The target is an antirestriction protein from Desulfovibrio piger.

Target sequence: MQIKDSIVAREAMMTSIIKHFGEVAPMVEHNVFSWMNFLSEDYDGGMWDYHELSNGGFYMTPPAGMYKVHQKGNMFCEVISAQLAGIIATYFSLYSLSLRDYEDAEFYYKYICLLNEYIDQLDPKSRKLVLSALD

Starting minibinder sequence: MATYEEVYEMVKAGVDWESLSSEEQDELIEELRQLFREIAAKDDFTEEDNEVFNKARKLFRAILRSQLQ

This is the structural model for those sequences.
Amino acid sequence: MQIKDSIVAREAMMTSIIKHFGEVAPMVEHNVFSWMNFLSEDYDGGMWDYHELSNGGFYMTPPAGMYKVHQKGNMFCEVISAQLAGIIATYFSLYSLSLRDYEDAEFYYKYICLLNEYIDQLDPKSRKLVLSALD
Amino acid sequence: MATYEEVYEMVKAGVDWESLSSEEQDELIEELRQLFREIAAKDDFTEEDNEVFNKARKLFRAILRSQLQ
Repeated sequence: MQIKDSIVAREAMMTSIIKHFGEVAPMVEHNVFSWMNFLSEDYDGGMWDYHELSNGGFYMTPPAGMYKVHQKGNMFCEVISAQLAGIIATYFSLYSLSLRDYEDAEFYYKYICLLNEYIDQLDPKSRKLVLSALD
Repeated sequence: MATYEEVYEMVKAGVDWESLSSEEQDELIEELRQLFREIAAKDDFTEEDNEVFNKARKLFRAILRSQLQ
């Protein structure tokens, strides 16, 4: 079964992120921005998009373009699309929150699992890039 | 600690958060978390709720971003 990826209309963005994360929605968003800023010197802010996945998952993407993503911990350094950069930043945001926000860890882990399902269906090159950055 | 209604009106009017002490900024962060909790609990959002929520999350982000420096 193929997971569909739908960009949320601007008017529905608040409803979308609150549906997924409730009161912690601003923290999730902030943490995604912080991870993107940490991972890429090319990132200079801008309007992000929200993505609803048909399996119930969620992720965010930075403005369209290419980003040099440098994960210093595992020496990953590649120029990748906004989509892949967004998946990576969202993944790290959820993962770091699952470790830090002890009482909600299972909740964040649910969204990590849903994102993993989507990563698994990416074309082989994209999947390898994402998995290498996350390693 | 300010009430939901007080924080809501404060955010709507605008907050000069940079003039606040570190302790006052930390208190504001907790007040904003409570604001998010209350808004997120609503069944329907008014146009004003959307505006206040957006202002609040930008404020929240600005304070947290400055604390990483």

Every structure and every effect on binding described here is a computer prediction, not a measurement.

## Trial 1

Problem: F53D and R57H alter helix 3 of the starting binder, our first baseline. That design has no reliable placement on the target, so neither old residue has a known partner. How does the variant compare?

Solution: It scores below the baseline and is not kept. Its placement is also uncertain, so contacts cannot explain the drop.

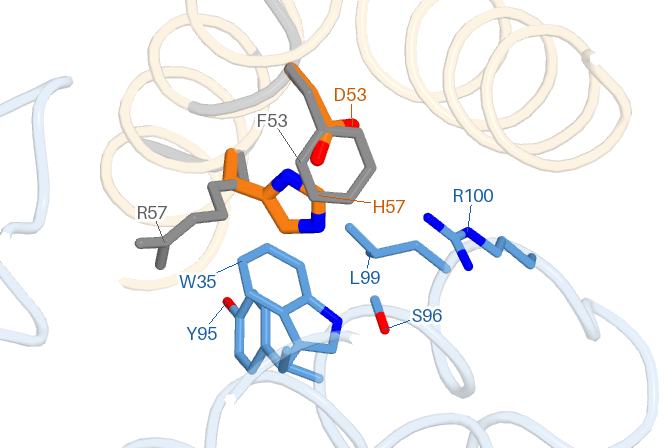
F53D and R57H near target W35, Y95, S96, L99 and R100, with the old binder overlaid on the new pose, old side chains gray, new ones orange and target residues blue. Here and below, any dashes link polar atoms that lie close in one sampled model; the discussion ignores those that don't recur across predictions.

## Trial 2

Problem: N54D and L68E put two acidic side chains on binder helix 3, again at positions with no established contacts. What happens?

Solution: The pair scores far above the baseline and replaces it. The binder now has a defined position, with D54 against the target's M14 and E68 hydrogen-bonded to the target's H30. Glutamate can accept a hydrogen bond from histidine, which leucine cannot, and this may help fix the helix in place. The credit cannot be divided between the two mutations, however.

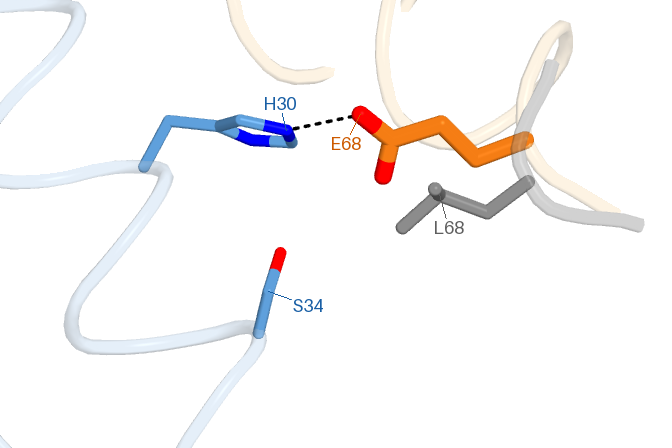
L68E beside target H30 and S34.

## Trial 3

Problem: L64, on binder helix 3, rests against the target's H30. What does L64M do?

Solution: It is predicted to be harmful, and leucine stays. M64 touches the target's M27 as well as H30, so reaching more residues does not guarantee a better design. Perhaps branched leucine fills this spot more snugly than flexible methionine.

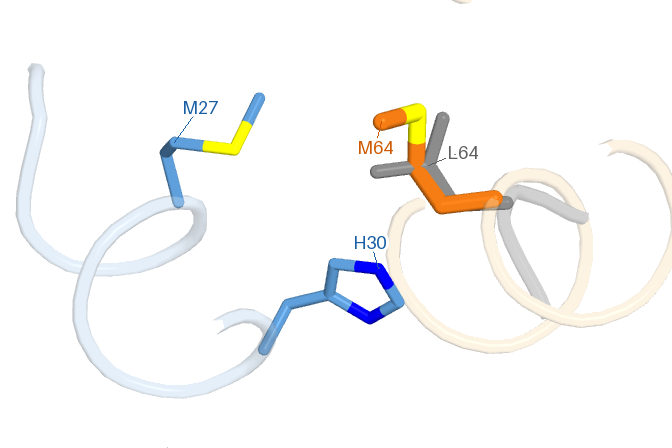
L64M with target M27 and H30.

## Trial 4

Problem: F36, on binder helix 2, lies against the target's E23 and P26, while F60, on helix 3, covers the target's P26 and M27. What follows from F36I with F60L?

Solution: The variant scores far below the baseline and is dropped. It can no longer be placed reliably. Both replacements are hydrophobic, but they are smaller and lack a flat aromatic face, which probably suits the ring of the target's P26. Either mutation could be responsible.

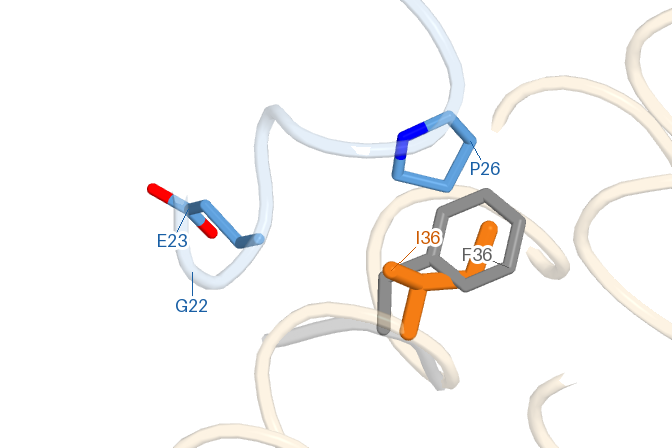
F36I in an overlay of the two designs, with target G22, E23 and P26.

## Trial 5

Problem: F36D replaces the binder ring that meets the target's E23 and P26, and E68D shortens the side chain hydrogen-bonded to the target's H30. What is the combined effect?

Solution: The pair is predicted to be very harmful, so the baseline stands. The binding position becomes uncertain. D36 would put a negative charge beside the target's acidic E23, and D68 may be too short to reach its histidine partner.

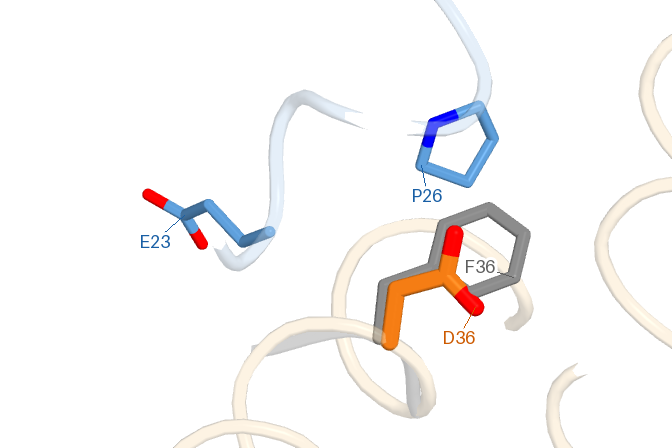
F36D in an overlay of the two designs, with target E23 and P26.

## Trial 6

Problem: F36K, made alone, puts a positive charge where the binder's phenylalanine touches the target's E23 and P26. How does it fare?

Solution: Lysine scores far below the baseline and is discarded. No dependable pose remains, although its charge complements the target's E23. Together with the isoleucine and aspartate variants, this suggests that position 36 needs broad aromatic packing more than it needs either charge.

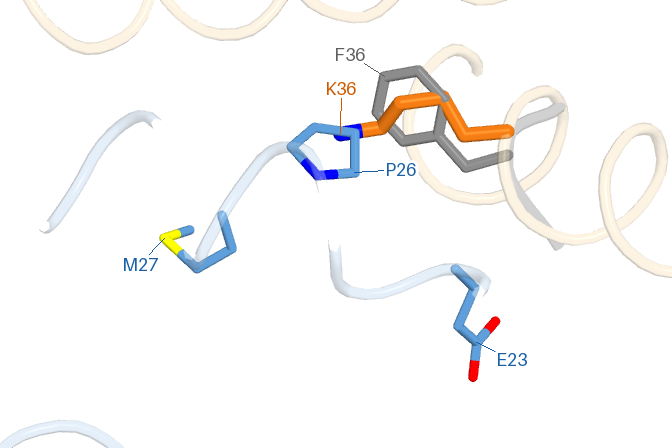
F36K in an overlay of the two designs, with target E23, P26 and M27.

## Trial 7

Problem: On binder helix 3, R57 touches the target's M14 and P26 and forms a salt bridge with its E29. R61 hydrogen-bonds to the target's H30 and leans on its F33. What do R57W and R61V do together?

Solution: They are predicted to be strongly harmful and are not carried forward. The model loses confidence in where the binder sits. Neither new side chain can form a salt bridge, and valine offers no side-chain hydrogen bond, so lost polar pairing is a likely cause.

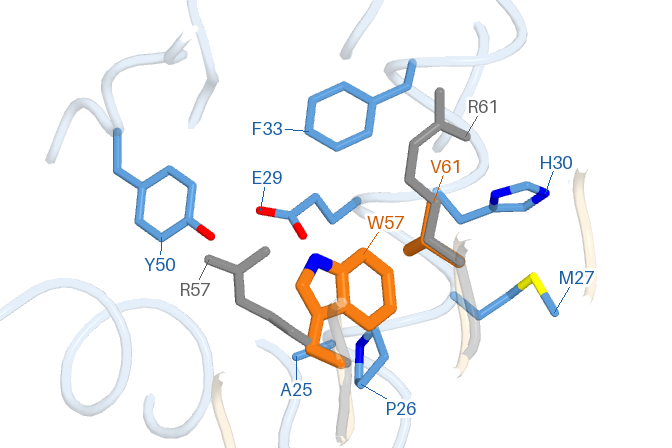
R57W and R61V in an overlay of the two designs, with target residues including P26, E29, H30 and F33.

## Trial 8

Problem: F45, in a binder loop, contacts the target's I18, and F60 sits on the target's P26 and M27. How does F45G with F60Q compare?

Solution: This variant falls far below the baseline, and both phenylalanines stay. The binder shifts, G45 makes no lasting contact, and Q60 only grazes the target's P26. Removing one ring and making the other position polar probably leaves these nonpolar target residues poorly covered.

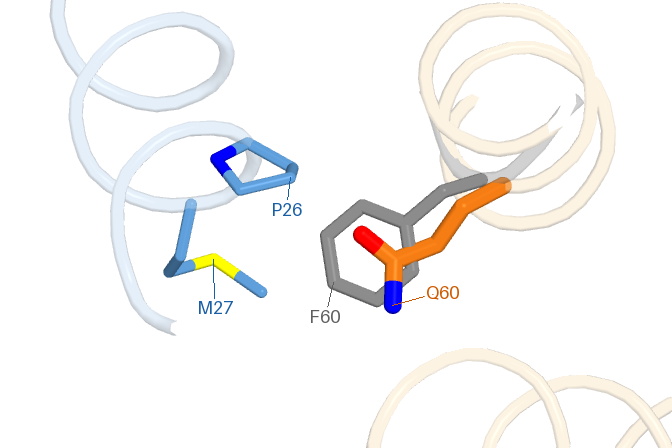
F60Q with target P26 and M27.

## Trial 9

Problem: The binder's F53 nestles among the target's M14, I18 and P26, while R65, further along helix 3, just brushes the target's H30. What comes of F53H with R65E?

Solution: The pair scores below the baseline and is set aside. H53 keeps the target's M14 and I18 but loses P26, and E65 remains a marginal contact. The binder's F45 and N50 now reach the target's M14, but R57 leaves it, and R61 loses its hydrogen bond to the target's H30. A smaller, more polar ring may suit this hydrophobic patch less well, though R65E could contribute.

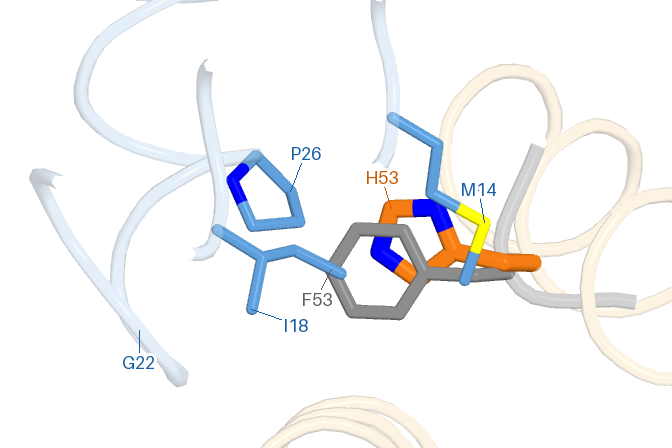
F53H with target M14, I18, G22 and P26.

## Trial 10

Problem: Neither I39, on binder helix 2, nor D43, in the following loop, touches the target consistently. What is the effect of I39F with D43E?

Solution: The pair is predicted to be helpful and gives the new baseline. F39 reaches the target's M14, while E43 makes no steady contact. The binder's F45 and N50 also meet that methionine as R57 leaves it, and R61 settles against the target's H30. Added nonpolar packing around the methionine is a plausible reason, but neither mutation is tested alone.

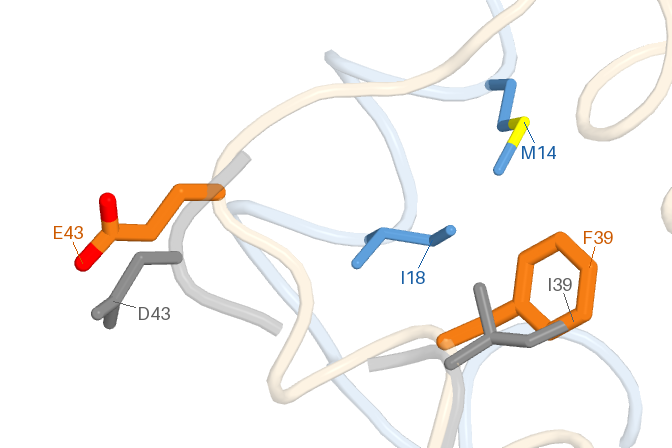
I39F and D43E with target M14 and I18.

## Trial 11

Problem: The binder's R61 hydrogen-bonds to the backbone and side chain of the target's H30 and lies against H30 and F33. Its neighbor L64 contacts the target's M27 and H30. What happens with R61K and L64Y?

Solution: The variant scores far below the baseline and is rejected. Its pose is unreliable. Lysine keeps the charge but changes the hydrogen-bonding geometry, and tyrosine may be too bulky for leucine's place. Either could disturb the fit around the target's H30.

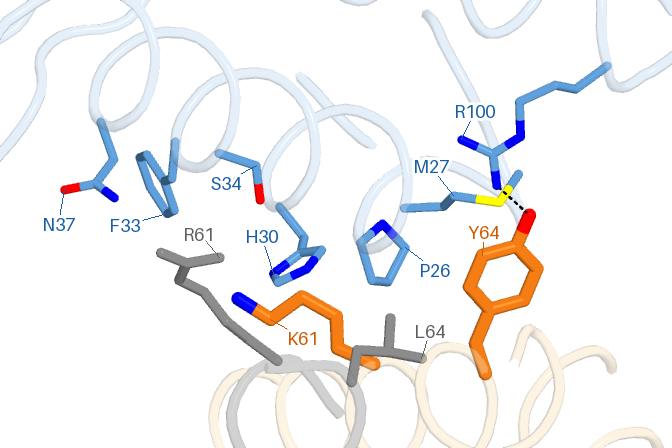
R61K and L64Y with target residues including M27, H30 and F33.

## Trial 12

Problem: R65Y and E68F place aromatic rings near the end of binder helix 3, where R65 skims the target's H30 and E68 hydrogen-bonds to it. How does the design respond?

Solution: A large harmful effect is predicted, and the baseline holds. The binder has no clear position on the target. Phenylalanine cannot reproduce glutamate's hydrogen bond, and the two rings may also crowd the site.

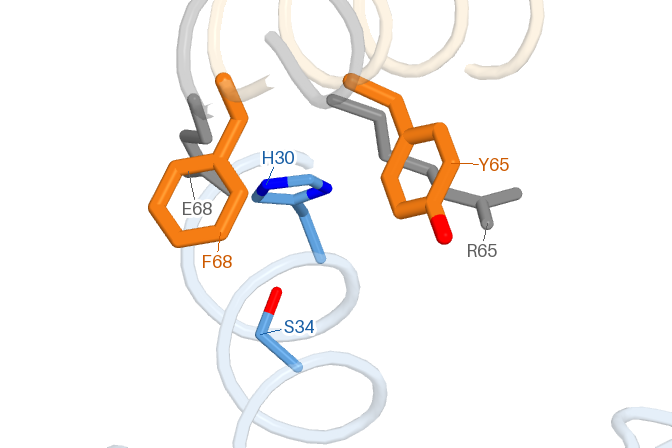
R65Y and E68F with target H30 and S34.

## Trial 13

Problem: F39Y adds a hydroxyl to the binder ring touching the target's M14. E68L restores the starting leucine in place of the hydrogen-bond partner of the target's H30. What results?

Solution: This pair scores far below the baseline and is not adopted. The placement turns uncertain, as in the starting design. That fits a role for E68 in the gain of trial 2, although the new hydroxyl may carry a cost of its own.

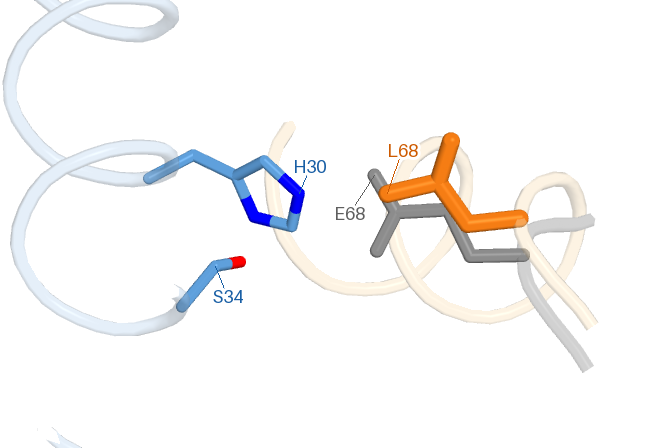
E68L with target H30 and S34.

## Trial 14

Problem: In this baseline, the binder's loop residue F45 touches the target's M14, and E68 bonds to the target's H30. What do F45Y and E68V do?

Solution: Together they are predicted to be very harmful, so neither is kept. No trustworthy pose emerges. Valine cannot make glutamate's hydrogen bond, and tyrosine brings a polar group toward a nonpolar patch. Their effects cannot be separated.

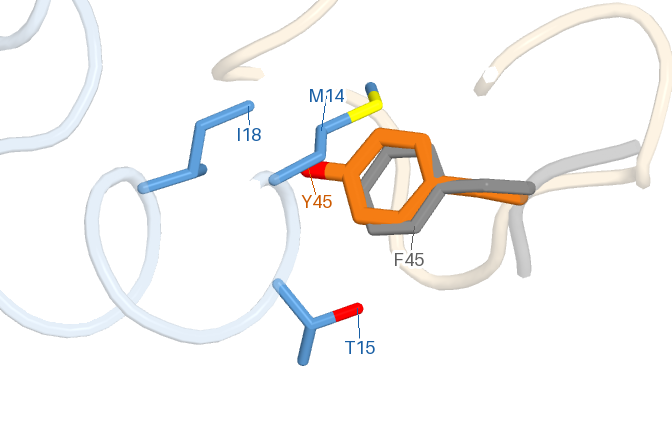
F45Y with target M14, T15 and I18.

## Trial 15

Problem: R61Q puts a shorter, neutral side chain in place of the binder arginine that hydrogen-bonds to the target's H30 and touches its F33. How does this single mutation fare?

Solution: It scores above the baseline and is carried forward. Q61 hydrogen-bonds to the target's P26 backbone and E29 while resting on H30, and the binder's R57 gains packing against E29. Position 61 evidently does not need a positive charge. Glutamine's amide seems to have a suitable reach for these polar groups, a combination that valine, lysine and arginine may lack.

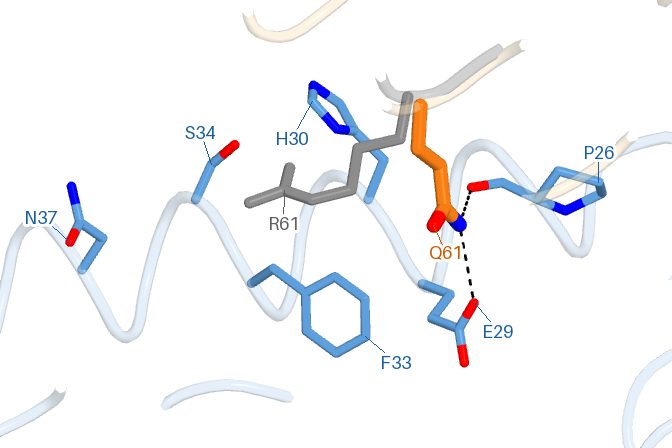
R61Q with target residues including P26, E29, H30 and F33.

## Trial 16

Problem: A40, on binder helix 2, sits against G22 in a target loop, and F60 covers the target's P26 and M27. What is the effect of A40V with F60L?

Solution: The variant lands far below the baseline and is dropped. V40 touches the target's G22 and E23, but L60 keeps only M27. The binder's F45 also loses the target's I18, and F53 loses P26. Valine may wedge the surfaces apart, or leucine may be too small to cover the proline.

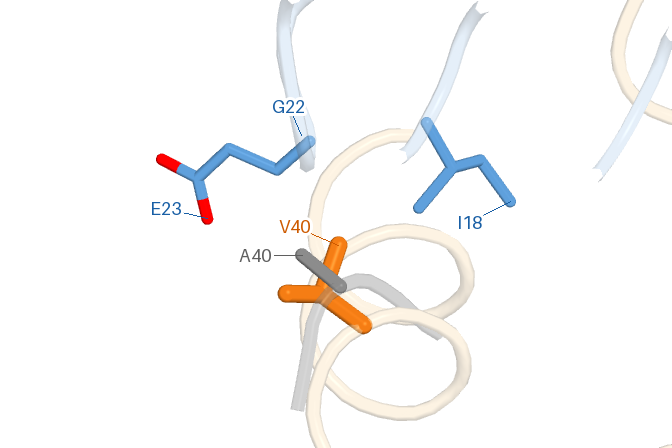
A40V with target I18, G22 and E23.

## Trial 17

Problem: R37, on binder helix 2, lies along the target's E23 and forms a salt bridge with it. D54 has no persistent target contact in this baseline. How do R37A and D54R compare?

Solution: They are predicted to be harmful, and the baseline is unchanged. A37 still touches the target's E23 but cannot pair with its charge, and R54 finds no steady partner. The binder's R57 gains a hydrogen bond to the target's Y50, which apparently does not offset the lost salt bridge or any cost of D54R.

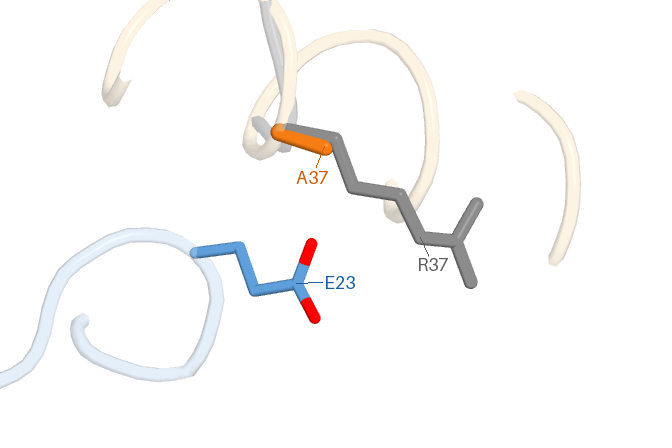
R37A with target E23.

## Trial 18

Problem: The binder's R37 forms a salt bridge with the target's E23, while R57 forms one with the target's E29 and touches its M14. What follows from R37L with R57E?

Solution: The pair scores far below the baseline and is discarded. The binder loses its defined position. Neither salt bridge is possible now, and E57 would face a like charge on the target's E29, which probably adds repulsion.

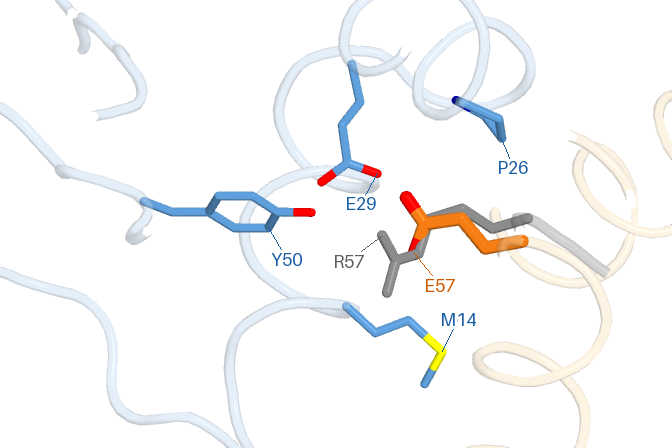
R57E with target M14, P26, E29 and Y50.

## Trial 19

Problem: F53Q replaces the binder ring among the target's M14, I18 and P26, and E68N alters the hydrogen-bond partner of the target's H30. What is the outcome?

Solution: The predicted harm is large, and the baseline stays. The complex is no longer modelled with confidence. Glutamine is probably a poor match for the nonpolar patch, while asparagine is shorter than glutamate and uncharged. Either may account for the drop.

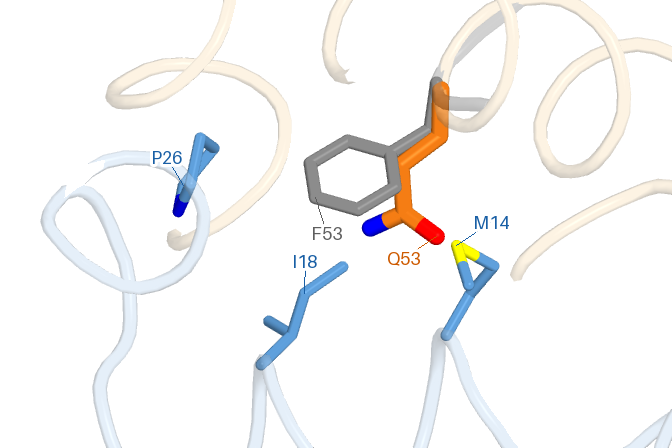
F53Q in an overlay of the two designs, with target M14, I18 and P26.

## What the target wants

The best design comes from trial 15 and carries I39F, D43E, N54D, R61Q and L68E. It scores far above the start and has a confidently predicted interface.

Final sequence: MATYEEVYEMVKAGVDWESLSSEEQDELIEELRQLFREFAAKEDFTEEDNEVFDKARKLFQAILRSQEQ

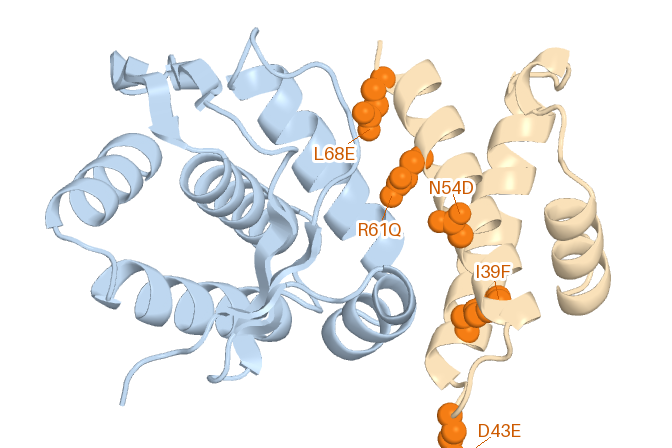
The whole final complex, with the target pale blue, the binder pale orange and the side chains that differ from the start as orange spheres.

The predictions favor phenylalanines over the target's nonpolar surface. Binder F36, F53 and F60 surround the target's P26, with F53 also reaching M14 and I18, F60 reaching M27, and F45 covering I18. Small A40 fits against the target's G22, and L64 lies on its M27 and H30.

They also favor specific polar partners: binder R37 and R57 for the target's acidic E23 and E29, Q61 for its P26 backbone and E29, and E68 for its H30. Binder F39, E43 and D54 arrive in helpful pairs but make no steady contact in the final model, so their individual value is unclear.

The predictions argue against making the interface phenylalanines smaller or polar, removing the salt-bridging arginines, enlarging binder residues 40 or 64, and replacing E68. Only F36K, L64M and R61Q are tested alone, so the rest of this advice rests on paired mutations and modelled contacts.